# Reshaping a Two-Helix Binding Face on a Planctomycetia Prenyltransferase

The target is a prenyltransferase from Planctomycetia, and the sequence shown may be only one domain of it. The binder is a minibinder of 85 residues. Every structure and every verdict on binding here is computed; nothing was measured at a bench.

Target sequence: MHRERTDRRLFLSSLAGLGLSSTSVAPFVLYGQQFSPGLYSAKHQQAVGKGVHWLASRVQQDGSFGQSAYQQNLAVISLAGLAFLACGHLPGRGPYGKNVNRLVDFVLQHAQQNGLIGAPETGVRGVMYGHGFATLFLAQIYGATRQREVRPALVNAINLIVSTQNQEGGWRYEPAKKDADISVTVCQTMALRAARNAGFFVPGQTITRAKDYVLSLQNDDGGFRYVSAVGESAYPRTGAAVVALASLGVKQELTYASAARYLMQQIPADSEYAGNPHYFYGQYYAAHALWQMGGENWKKWYARIGGLLLRKQTSAGAWEDESICNEYATAMACLILSMPKNFLPLLRK

Starting binder sequence: SEELREEAKEALREFIREQEKHPEKLKKNRRKFRKKMDEIHERAEDDPELREYIIKLVLAVLALGDMNLEQQKEQLEKMKEMLKE

Predicted complex (target, then binder):
């Protein structure tokens, strides 16, 4: 009751702030009836069902998931877990409860006493990506699992995030206070937001410094650069930055409005699905960013990108990514397509 | 308030003048404009209509970066019309 009224008011204010008219309206939708809202249809539900079924077939008995160099990658494994959650599947319950349990067990087996969730073999793209996604995954299942190991792993993982924040307020792909970039920083800020929502302590100074870091990355075109020094805006960096700002509770409307404009102007062409090695990374963060901001931009984006993903699903129920693996792509596609279902608490408005 | 609305309009007038005088300085002109609008927008927290107007002005200025010089001239004229709102 309290949260839904507040979120609805903020959402409507954002639409008004972007110059959207209340007369630009979808048909009236009665609560609880089988009216489709137009964004998430039976086609989307069928595609997500096939995707989740395929993901379940790829989770190994030891909880490993992925292909070749990425089969033990903690970011990919944690994204699979998040995809199950976003589609409404919890650990130990329902048709995929055992698959989710295996992913949780794998993550916990790599939780070290120093707080790092990871090992050298789990960090093909850097151990802090895996650490951030694994911490996010564990925070999202906290309270929905009976595993006693989750709480101490989360406490230690949060402490590692806090202790490795650099002087600029960001994070790098190794657990050290040196340089920072937006792609690693967003992973940590999402994890910290989920941890706070689950009732864990996160120091206010960590949040404030991260806000300052991410805000400093916005260029005059509304987009965000990769690092603090210099650089061009890019679609994936801007999506990641908006998600980081939202995770940190930033409320500066001009920042979000200008970023939303940048994102909508820079949507990758459909042909980039096959040719862009960062396609799913960029669309994952763009989906979260535009979902948080809502309005006509979200509706237009989801209709276009969701439609493309429906057309690109293989007969087996998967999506393809040659740079990482199809397991990664399928987890990302399920996360994107299921966004309107709003089962993942971190990403609710 | 009417005072903050006039401050926002004056910031846009200054931007238009500087942009017409120095079209090559779009990046610098946008940064100066945005800094002023952030300040005014923050002070307008109790005025949702003014906050919406400020967002419209910022987005109109951002659009110049996607335009050639002739398109920019047309956009600047549209922005002068926004001053009448």
């Amino acid at each position: 009751m309290h949260r839904e009224r507040t979120d609805r008011r903020l959402f409507l204010s954002s639409l008004a702030g972007l110059g959207l008219s209340s007369t630009s309206v979808a048909p009236f939708v009665l609560y609880g009836q089988q009216f489709s809202p137009g964004l998430y249809s039976a086609k989307h539900q069928q595609a997500v069902g096939k995707g989740v079924h395929w993901l379940a077939s790829r989770v190994q008995q030891d909880g490993s998931f992925g292909q070749s160099a990425y089969q033990q990658n903690l970011a990919v494994i944690s994204l699979a877990g998040l995809a199950f959650l976003a589609c409404g599947h919890l650990p130990g319950r329902g048709p995929y409860g055992k698959n989710v349990n295996r992913l949780v067990d794998f993550v916990l087996q790599h939780a070290q006493q120093n707080g790092l969730i990871g090992a050298p073999e789990t960090g093909v793209r850097g151990v802090m990506y895996g650490h951030g996604f694994a911490t996010l995954f564990l925070a999202q299942i906290y309270g929905a699992t009976r595993q006693r190991e989750v709480r101490p792993a989360l406490v230690n993982a949060i402490n590692l995030i806090v202790s490795t924040q650099n002087q600029e307020g960001g994070w790098r792909y190794e657990p050290a206070k040196k340089d920072a970039d937006i792609s690693v920083t967003v992973c940590q800020t999402m994890a910290l937001r989920a941890a706070r929502n689950a009732g864990f302590f996160v120091p206010g100074q960590t949040i404030t410094r991260a806000k300052d870091y991410v805000l400093s990355l916005q260029n005059d075109d509304g987009g965000f650069r990769y690092v603090s020094a210099v650089g061009e805006s890019a679609y994936p960096r801007t999506g990641a930055a908006v998600v980081a700002l939202a995770s940190l509770g930033v409320k500066q409307e001009l920042t979000y409005a200008s970023a939303a404009r940048y994102l909508m102007q820079q949507i990758p062409a459909d042909s980039e699905y096959a040719g862009n090695p960062h396609y799913f990374y960029g669309q994952y963060y763009a989906a979260h960013a535009l979902w948080q901001m809502g309005g006509e931009n979200w509706k237009k984006w989801y209709a276009r990108i969701g439609g493309l993903l429906l057309r690109k699903q293989t007969s087996a129920g998967a999506w393809e990514d040659e740079s990482i693996c199809n397991e990664y792509a399928t987890a990302m596609a399920c996360l994107i397509l299921s966004m309107p279902k709003n089962f993942l608490p971190l990403l609710r408005k | 308030s009417e005072e903050l609305r006039e401050e926002a309009k004056e910031a846009l007038r200054e931007f238009i003048r500087e942009q017409e005088k120095h079209p090559e300085k779009l990046k610098k002109n946008r940064r100066k404009f945005r800094k002023k609008m952030d300040e005014i927008h923050e002070r307008a927290e109790d005025d949702p209509e003014l906050r919406e107007y400020i967002i419209k002005l910022v987005l109109a200025v951002l659009a110049l970066g996607d335009m050639n010089l002739e398109q920019q001239k047309e956009q600047l004229e549209k922005m002068k019309e926004m001053l009448k709102e």

## The site

The binder lays two helices, its second and third, against the target. Residue numbers above 200 always belong to the target.

On helix 2, binder Arg30 forms a salt bridge with Asp220 and packs against it, as does Lys27 by packing alone. Arg34 packs on Leu254, hydrogen-bonds to that residue's backbone, and also hydrogen-bonds to Ser258. His41 hydrogen-bonds to Glu253 and packs on Glu253 and Leu254.

On helix 3, Arg51 pairs with Glu253 and Asp66 with Arg261, both through salt bridges. Between them runs a greasy strip: Ile54, Ile55 and Val58 pack on Leu254, Leu59 on Ala257 and Arg261, and Leu62 on Asp221, Ser258 and Arg261.

Each round changes the running best, and a mutation is kept only if the prediction improves. Try to guess each result before reading on.

## Round 1: R34W

This mutation replaces Arg34, in the middle of helix 2, with tryptophan. The arginine packs on Leu254 and hydrogen-bonds to both that residue's backbone and the Ser258 side chain.

Predicted affinity is far lower, so the starting design remains the running best. The model no longer places the binder with confidence, which leaves no new contacts to read. A likely reason is that tryptophan offers bulk but little of arginine's hydrogen-bonding capacity.

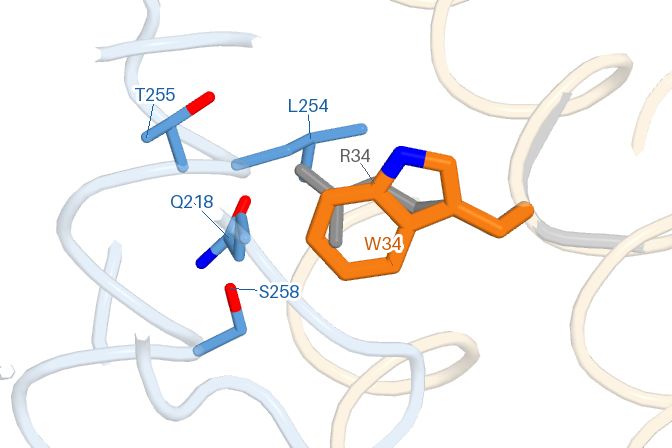
Close-up of R34W laid onto the earlier pose, with the old side chain in gray, the new one in orange, and target residues Gln218, Leu254, Thr255 and Ser258 in blue. Here and below, any dashes link polar atoms that lie close in one sampled model; the description keeps to bonds found in a majority of the models.

## Round 2: M37F

Met37 sits one helical turn after Arg34 and only grazes target Leu254. The mutation puts a phenylalanine there.

The running best stays in place, because predicted affinity is lower with the aromatic ring. Phe37 still only grazes Leu254, while binder Leu59, over on helix 3, loses its packing on Ala257. The ring probably adds size without earning a better contact.

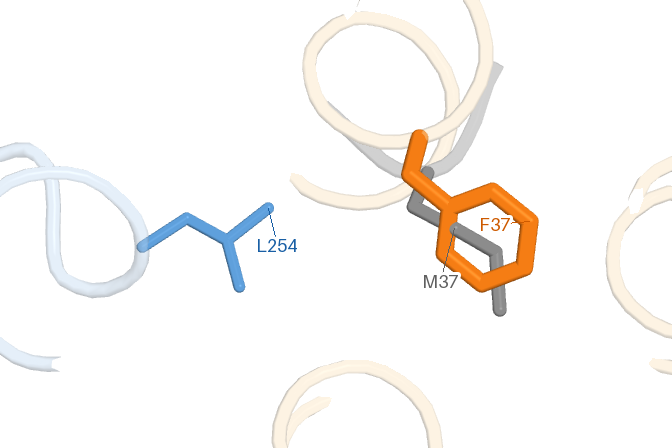
Close-up of M37F beside target Leu254.

## Round 3: R34H

Position 34 is changed again, this time to histidine. The arginine being replaced still packs on Leu254 and hydrogen-bonds to its backbone and to Ser258.

Once more the model loses confidence in where the binder sits, and predicted affinity is far lower. The mutation is dropped. Histidine is polar, but it is shorter than arginine and mostly uncharged at neutral pH, so it may not be able to cover the same set of contacts.

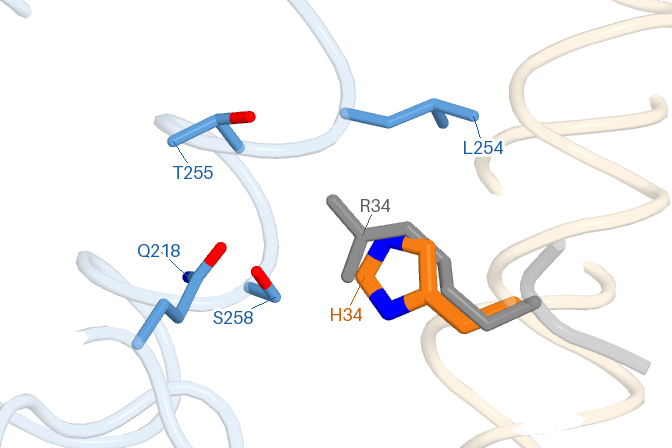
Close-up of R34H near target residues Gln218, Leu254, Thr255 and Ser258.

## Round 4: L62I

Leu62, near the end of helix 3's contact strip, packs on target residues Asp221, Ser258 and Arg261. Isoleucine has the same number of atoms, arranged in a different shape.

Predicted affinity is higher, and L62I joins the running best. Ile62 packs on the same three residues, although the binder's pose shifts somewhat. The contact list does not explain the gain; a better fit of the branched side chain is possible but unproven.

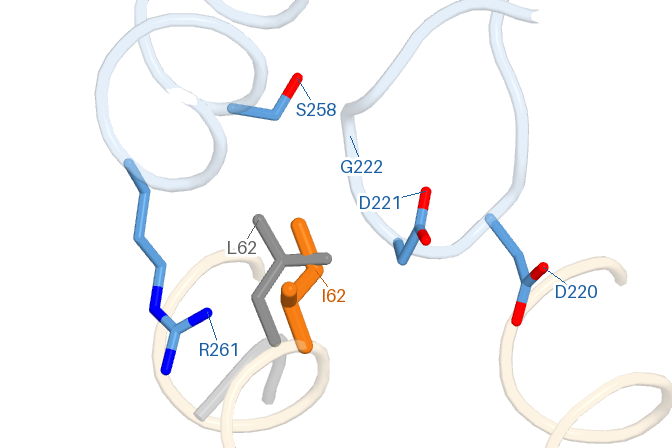
Close-up of L62I with target residues Asp220, Asp221, Gly222, Ser258 and Arg261.

## Round 5: R30W

Arg30 lies one turn before Arg34 and both packs on and forms a salt bridge with target Asp220. The mutation swaps it for tryptophan.

With this change, predicted affinity is far lower, and Arg30 is retained. Trp30 does pack on Asp220 and hydrogen-bond to it, and neighboring Arg31 picks up a salt bridge with the same aspartate. But the pose shifts, Lys27 loses its packing there, and Arg34 loses hydrogen bonds to Gln218 and Ser258. Tryptophan carries no positive charge to answer the aspartate, which probably contributes.

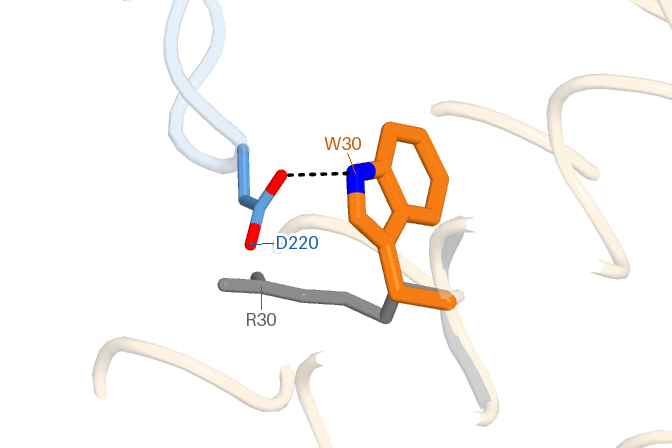
Close-up of R30W at target Asp220, with the old binder laid onto the new pose.

## Round 6: I62Y

The isoleucine now at position 62 packs on Asp221, Ser258 and Arg261. Here it becomes tyrosine, much larger and tipped with a hydroxyl.

Predicted affinity is far lower, so Ile62 stays. Oddly, the contacts multiply: Tyr62 packs on Asp220 and Gly222 as well as the original three, and binder Arg30 gains a hydrogen bond to the backbone of Asp220. More contacts do not guarantee a better prediction. The large ring may simply be too big for this spot, though the contacts alone do not show it.

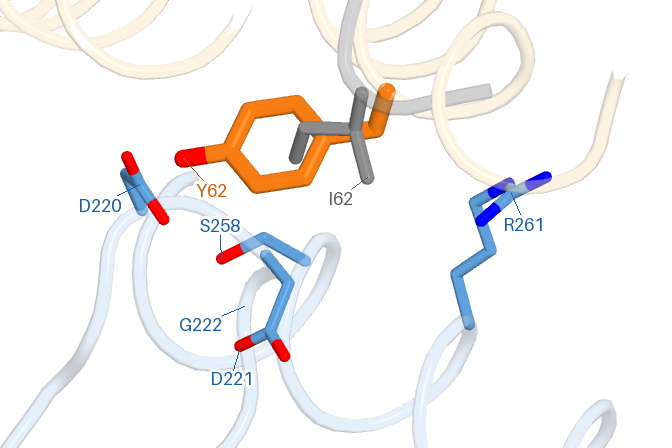
Close-up of I62Y among target residues Asp220, Asp221, Gly222, Ser258 and Arg261.

## Round 7: I55V

Ile55, on helix 3, packs on target Leu254. Valine keeps the branched, greasy character but is one carbon smaller.

This mutation is carried forward, since predicted affinity is higher. Val55 still packs on Leu254, so the listed contact is unchanged and does not account for the improvement. One modest inference is that the smaller side chain suits a close-packed surface.

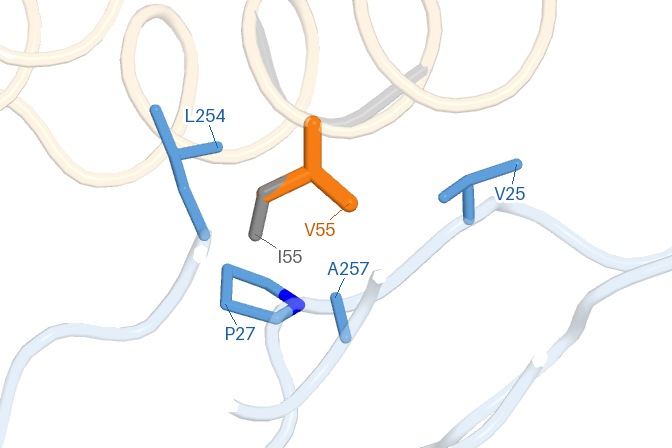
Close-up of I55V near target residues Val25, Pro27, Leu254 and Ala257, with the old binder laid onto the new pose.

## Round 8: H41S

His41, toward the end of helix 2, hydrogen-bonds to target Glu253 and packs on both Glu253 and Leu254. Serine is far smaller, though still polar.

The running best keeps its histidine, as predicted affinity is lower. Ser41 merely brushes Leu254, and the bond to Glu253 is gone. The pose shifts, and binder Asp66 gains a hydrogen bond to Gln265, which evidently does not compensate. Serine is probably too short to do the histidine's work.

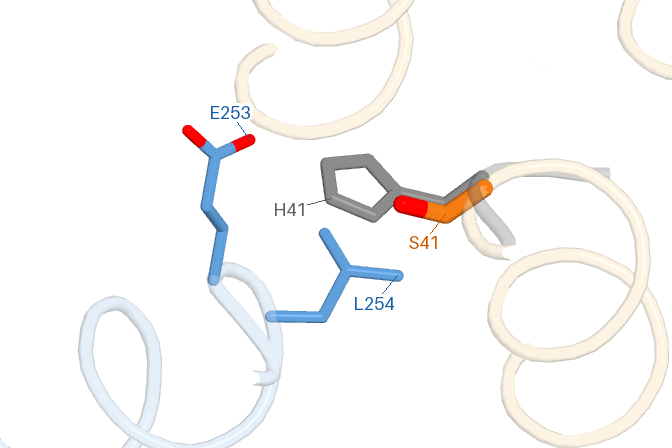
Close-up of H41S beside target residues Glu253 and Leu254.

## Round 9: K28A + E52K + I54M

Three mutations arrive together. Lys28 on helix 2 and Glu52 on helix 3 have no steady contact with the target, while Ile54 packs on Leu254. They become alanine, lysine and methionine.

Predicted affinity is higher, and all three enter the running best. Ala28 still touches nothing steadily, Lys52 lightly meets target Leu20, and Met54 holds Leu254 more loosely than isoleucine did. Elsewhere, Val55 now packs on Ala257 and Asp66 hydrogen-bonds to Gln265. Since the three were never separated, none can be given the credit.

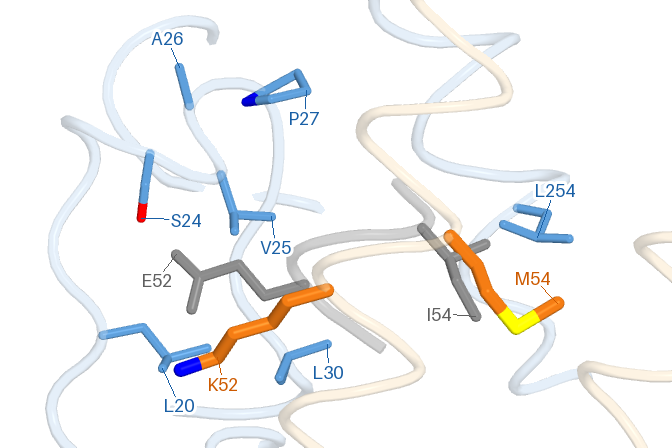
Close-up of E52K and I54M near target residues Leu20, Ser24, Val25, Ala26, Pro27, Leu30 and Leu254.

## Round 10: R34Q

In the running best, Arg34 hydrogen-bonds to Gln218, Thr255, Ser258 and the backbone of Leu254, while packing on Leu254. Glutamine is polar and fairly long, but uncharged.

Even this milder replacement fails to hold the pose with confidence. Predicted affinity is far lower, and the arginine stays. Glutamine is shorter and has fewer hydrogen-bonding groups, a plausible reason it cannot stand in.

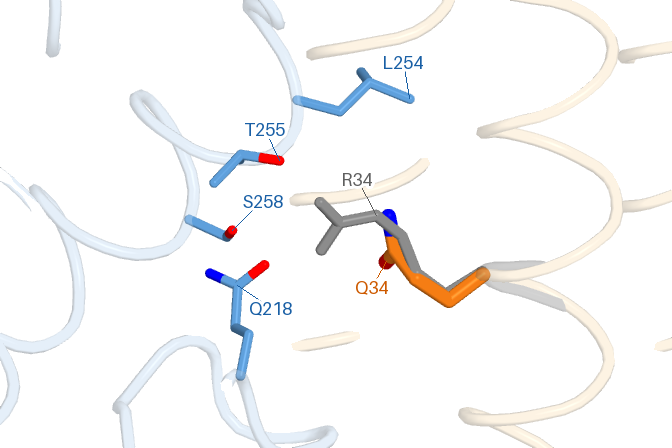
Close-up of R34Q laid onto the earlier pose, with target residues Gln218, Leu254, Thr255 and Ser258.

## Round 11: A63Y

Ala63 follows Ile62 on helix 3 and just grazes target Arg261. Tyrosine extends a large aromatic side chain from the same place.

Tyr63 does pack on Arg261, yet the pose shifts and predicted affinity is lower. Alanine is kept. The added bulk may disturb the fit by more than the new contact is worth.

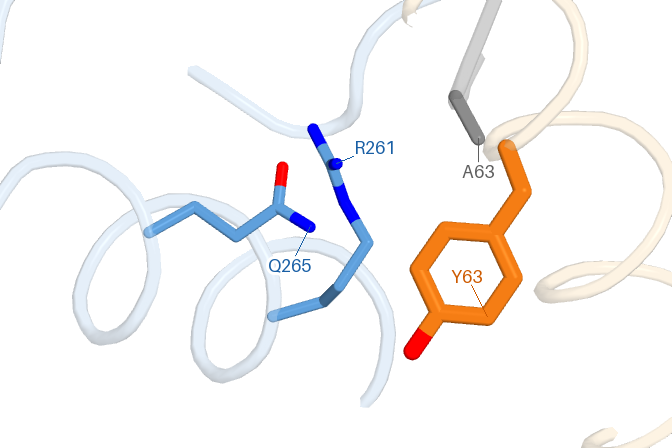
Close-up of A63Y with target residues Arg261 and Gln265.

## Round 12: K56H

Lys56 is on helix 3 but has no steady contact with the target. It is changed to histidine.

Predicted affinity is lower, and the lysine remains. His56 makes no steady contact either, and although the pose shifts, the contacts do not explain the result.

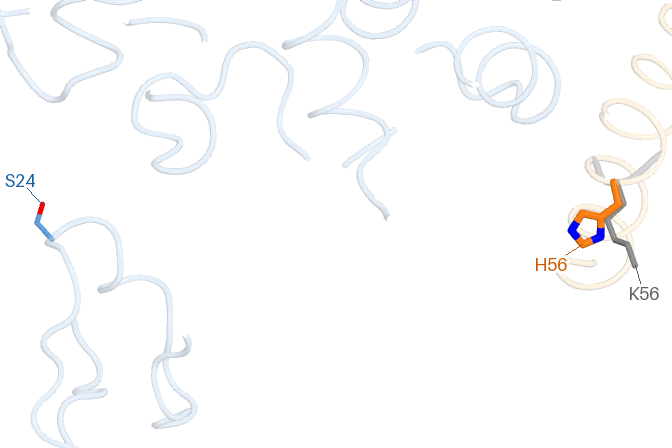
Close-up of K56H near target Ser24.

## Round 13: R34T + V58I + L59M

This set changes Arg34, with its hydrogen bonds and Leu254 packing, along with two greasy helix 3 residues: Val58, which packs on Leu254, and Leu59, which packs on Ala257 and Arg261.

The binder can no longer be placed confidently, and predicted affinity is far lower; none of the three is kept. Their effects cannot be separated. Still, threonine is short and uncharged, and other replacements of Arg34 did just as badly on their own, so its loss is a reasonable suspect.

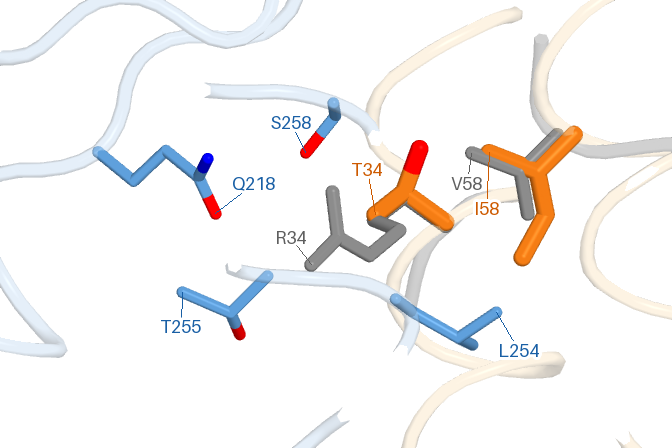
Close-up of R34T and V58I laid onto the earlier pose, with target residues Gln218, Leu254, Thr255 and Ser258.

## Round 14: R30K + R34E + I62E

The last set alters Arg30, which pairs with Asp220; Arg34, with its hydrogen bonds; and Ile62, which packs on Asp221, Ser258 and Arg261. Lysine keeps a positive charge, while the two glutamates bring negative ones.

Predicted affinity is far lower, again without a confident pose, and the running best stands. No single mutation can be blamed, but adding negative charge near Asp220 and Asp221 probably invites repulsion.

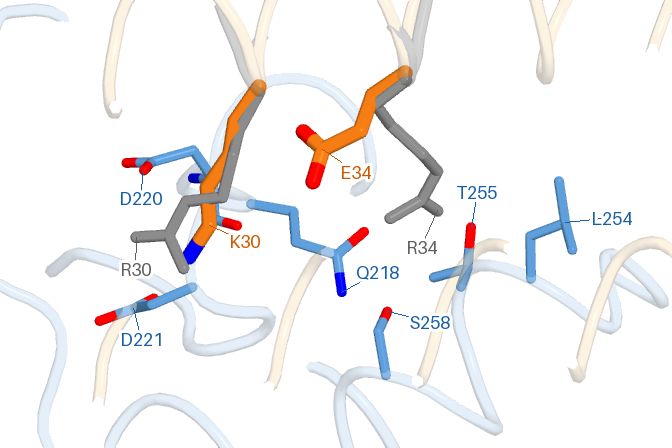
Close-up of R30K and R34E laid onto the earlier pose, with target residues Gln218, Asp220, Asp221, Leu254, Thr255 and Ser258.

## The final design

The overall best is the design from round 9, carrying K28A, E52K, I54M, I55V and L62I. Its predicted affinity is far higher than the starting design's, and its modeled interface is confident.

Final binder sequence: SEELREEAKEALREFIREQEKHPEKLKANRRKFRKKMDEIHERAEDDPELRKYMVKLVLAVIALGDMNLEQQKEQLEKMKEMLKE

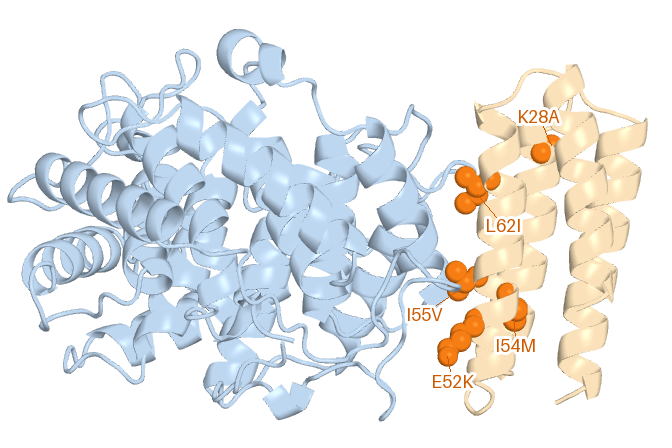
The whole final complex, with the target in pale blue, the binder in pale orange, and the side chains that differ from the start as orange spheres.

## What this target wants from a binder

The predictions favor a positively charged patch on helix 2 facing target Asp220 and the nearby polar residues. Arg34 is the clearest requirement: tryptophan, histidine and glutamine each fail alone, and threonine and glutamate fail in company. Arginine also looks best at position 30, where tryptophan does badly; lysine was tried only within a failing set, so it remains open. At position 41, histidine is favored over serine for reaching Glu253.

Helix 3 should offer compact, greasy side chains to Leu254, Ala257 and the neighborhood of Arg261. Isoleucine at 62 and valine at 55 are favored, while tyrosine at 62 is not, despite its extra contacts. Val58 and Leu59 pack well in the model, but were changed only alongside Arg34, so their tolerance is unknown. Arg51 and Asp66 form fitting salt bridges with Glu253 and Arg261 and were never tested.

The predictions also advise against large aromatics at 30, 34, 37, 62 and 63. Negative charge facing Asp220 and Asp221 is best avoided too, though that rests on one combined set and on general chemistry. Above all, judge a mutation by whether the whole pose holds, and not by how many contacts it adds.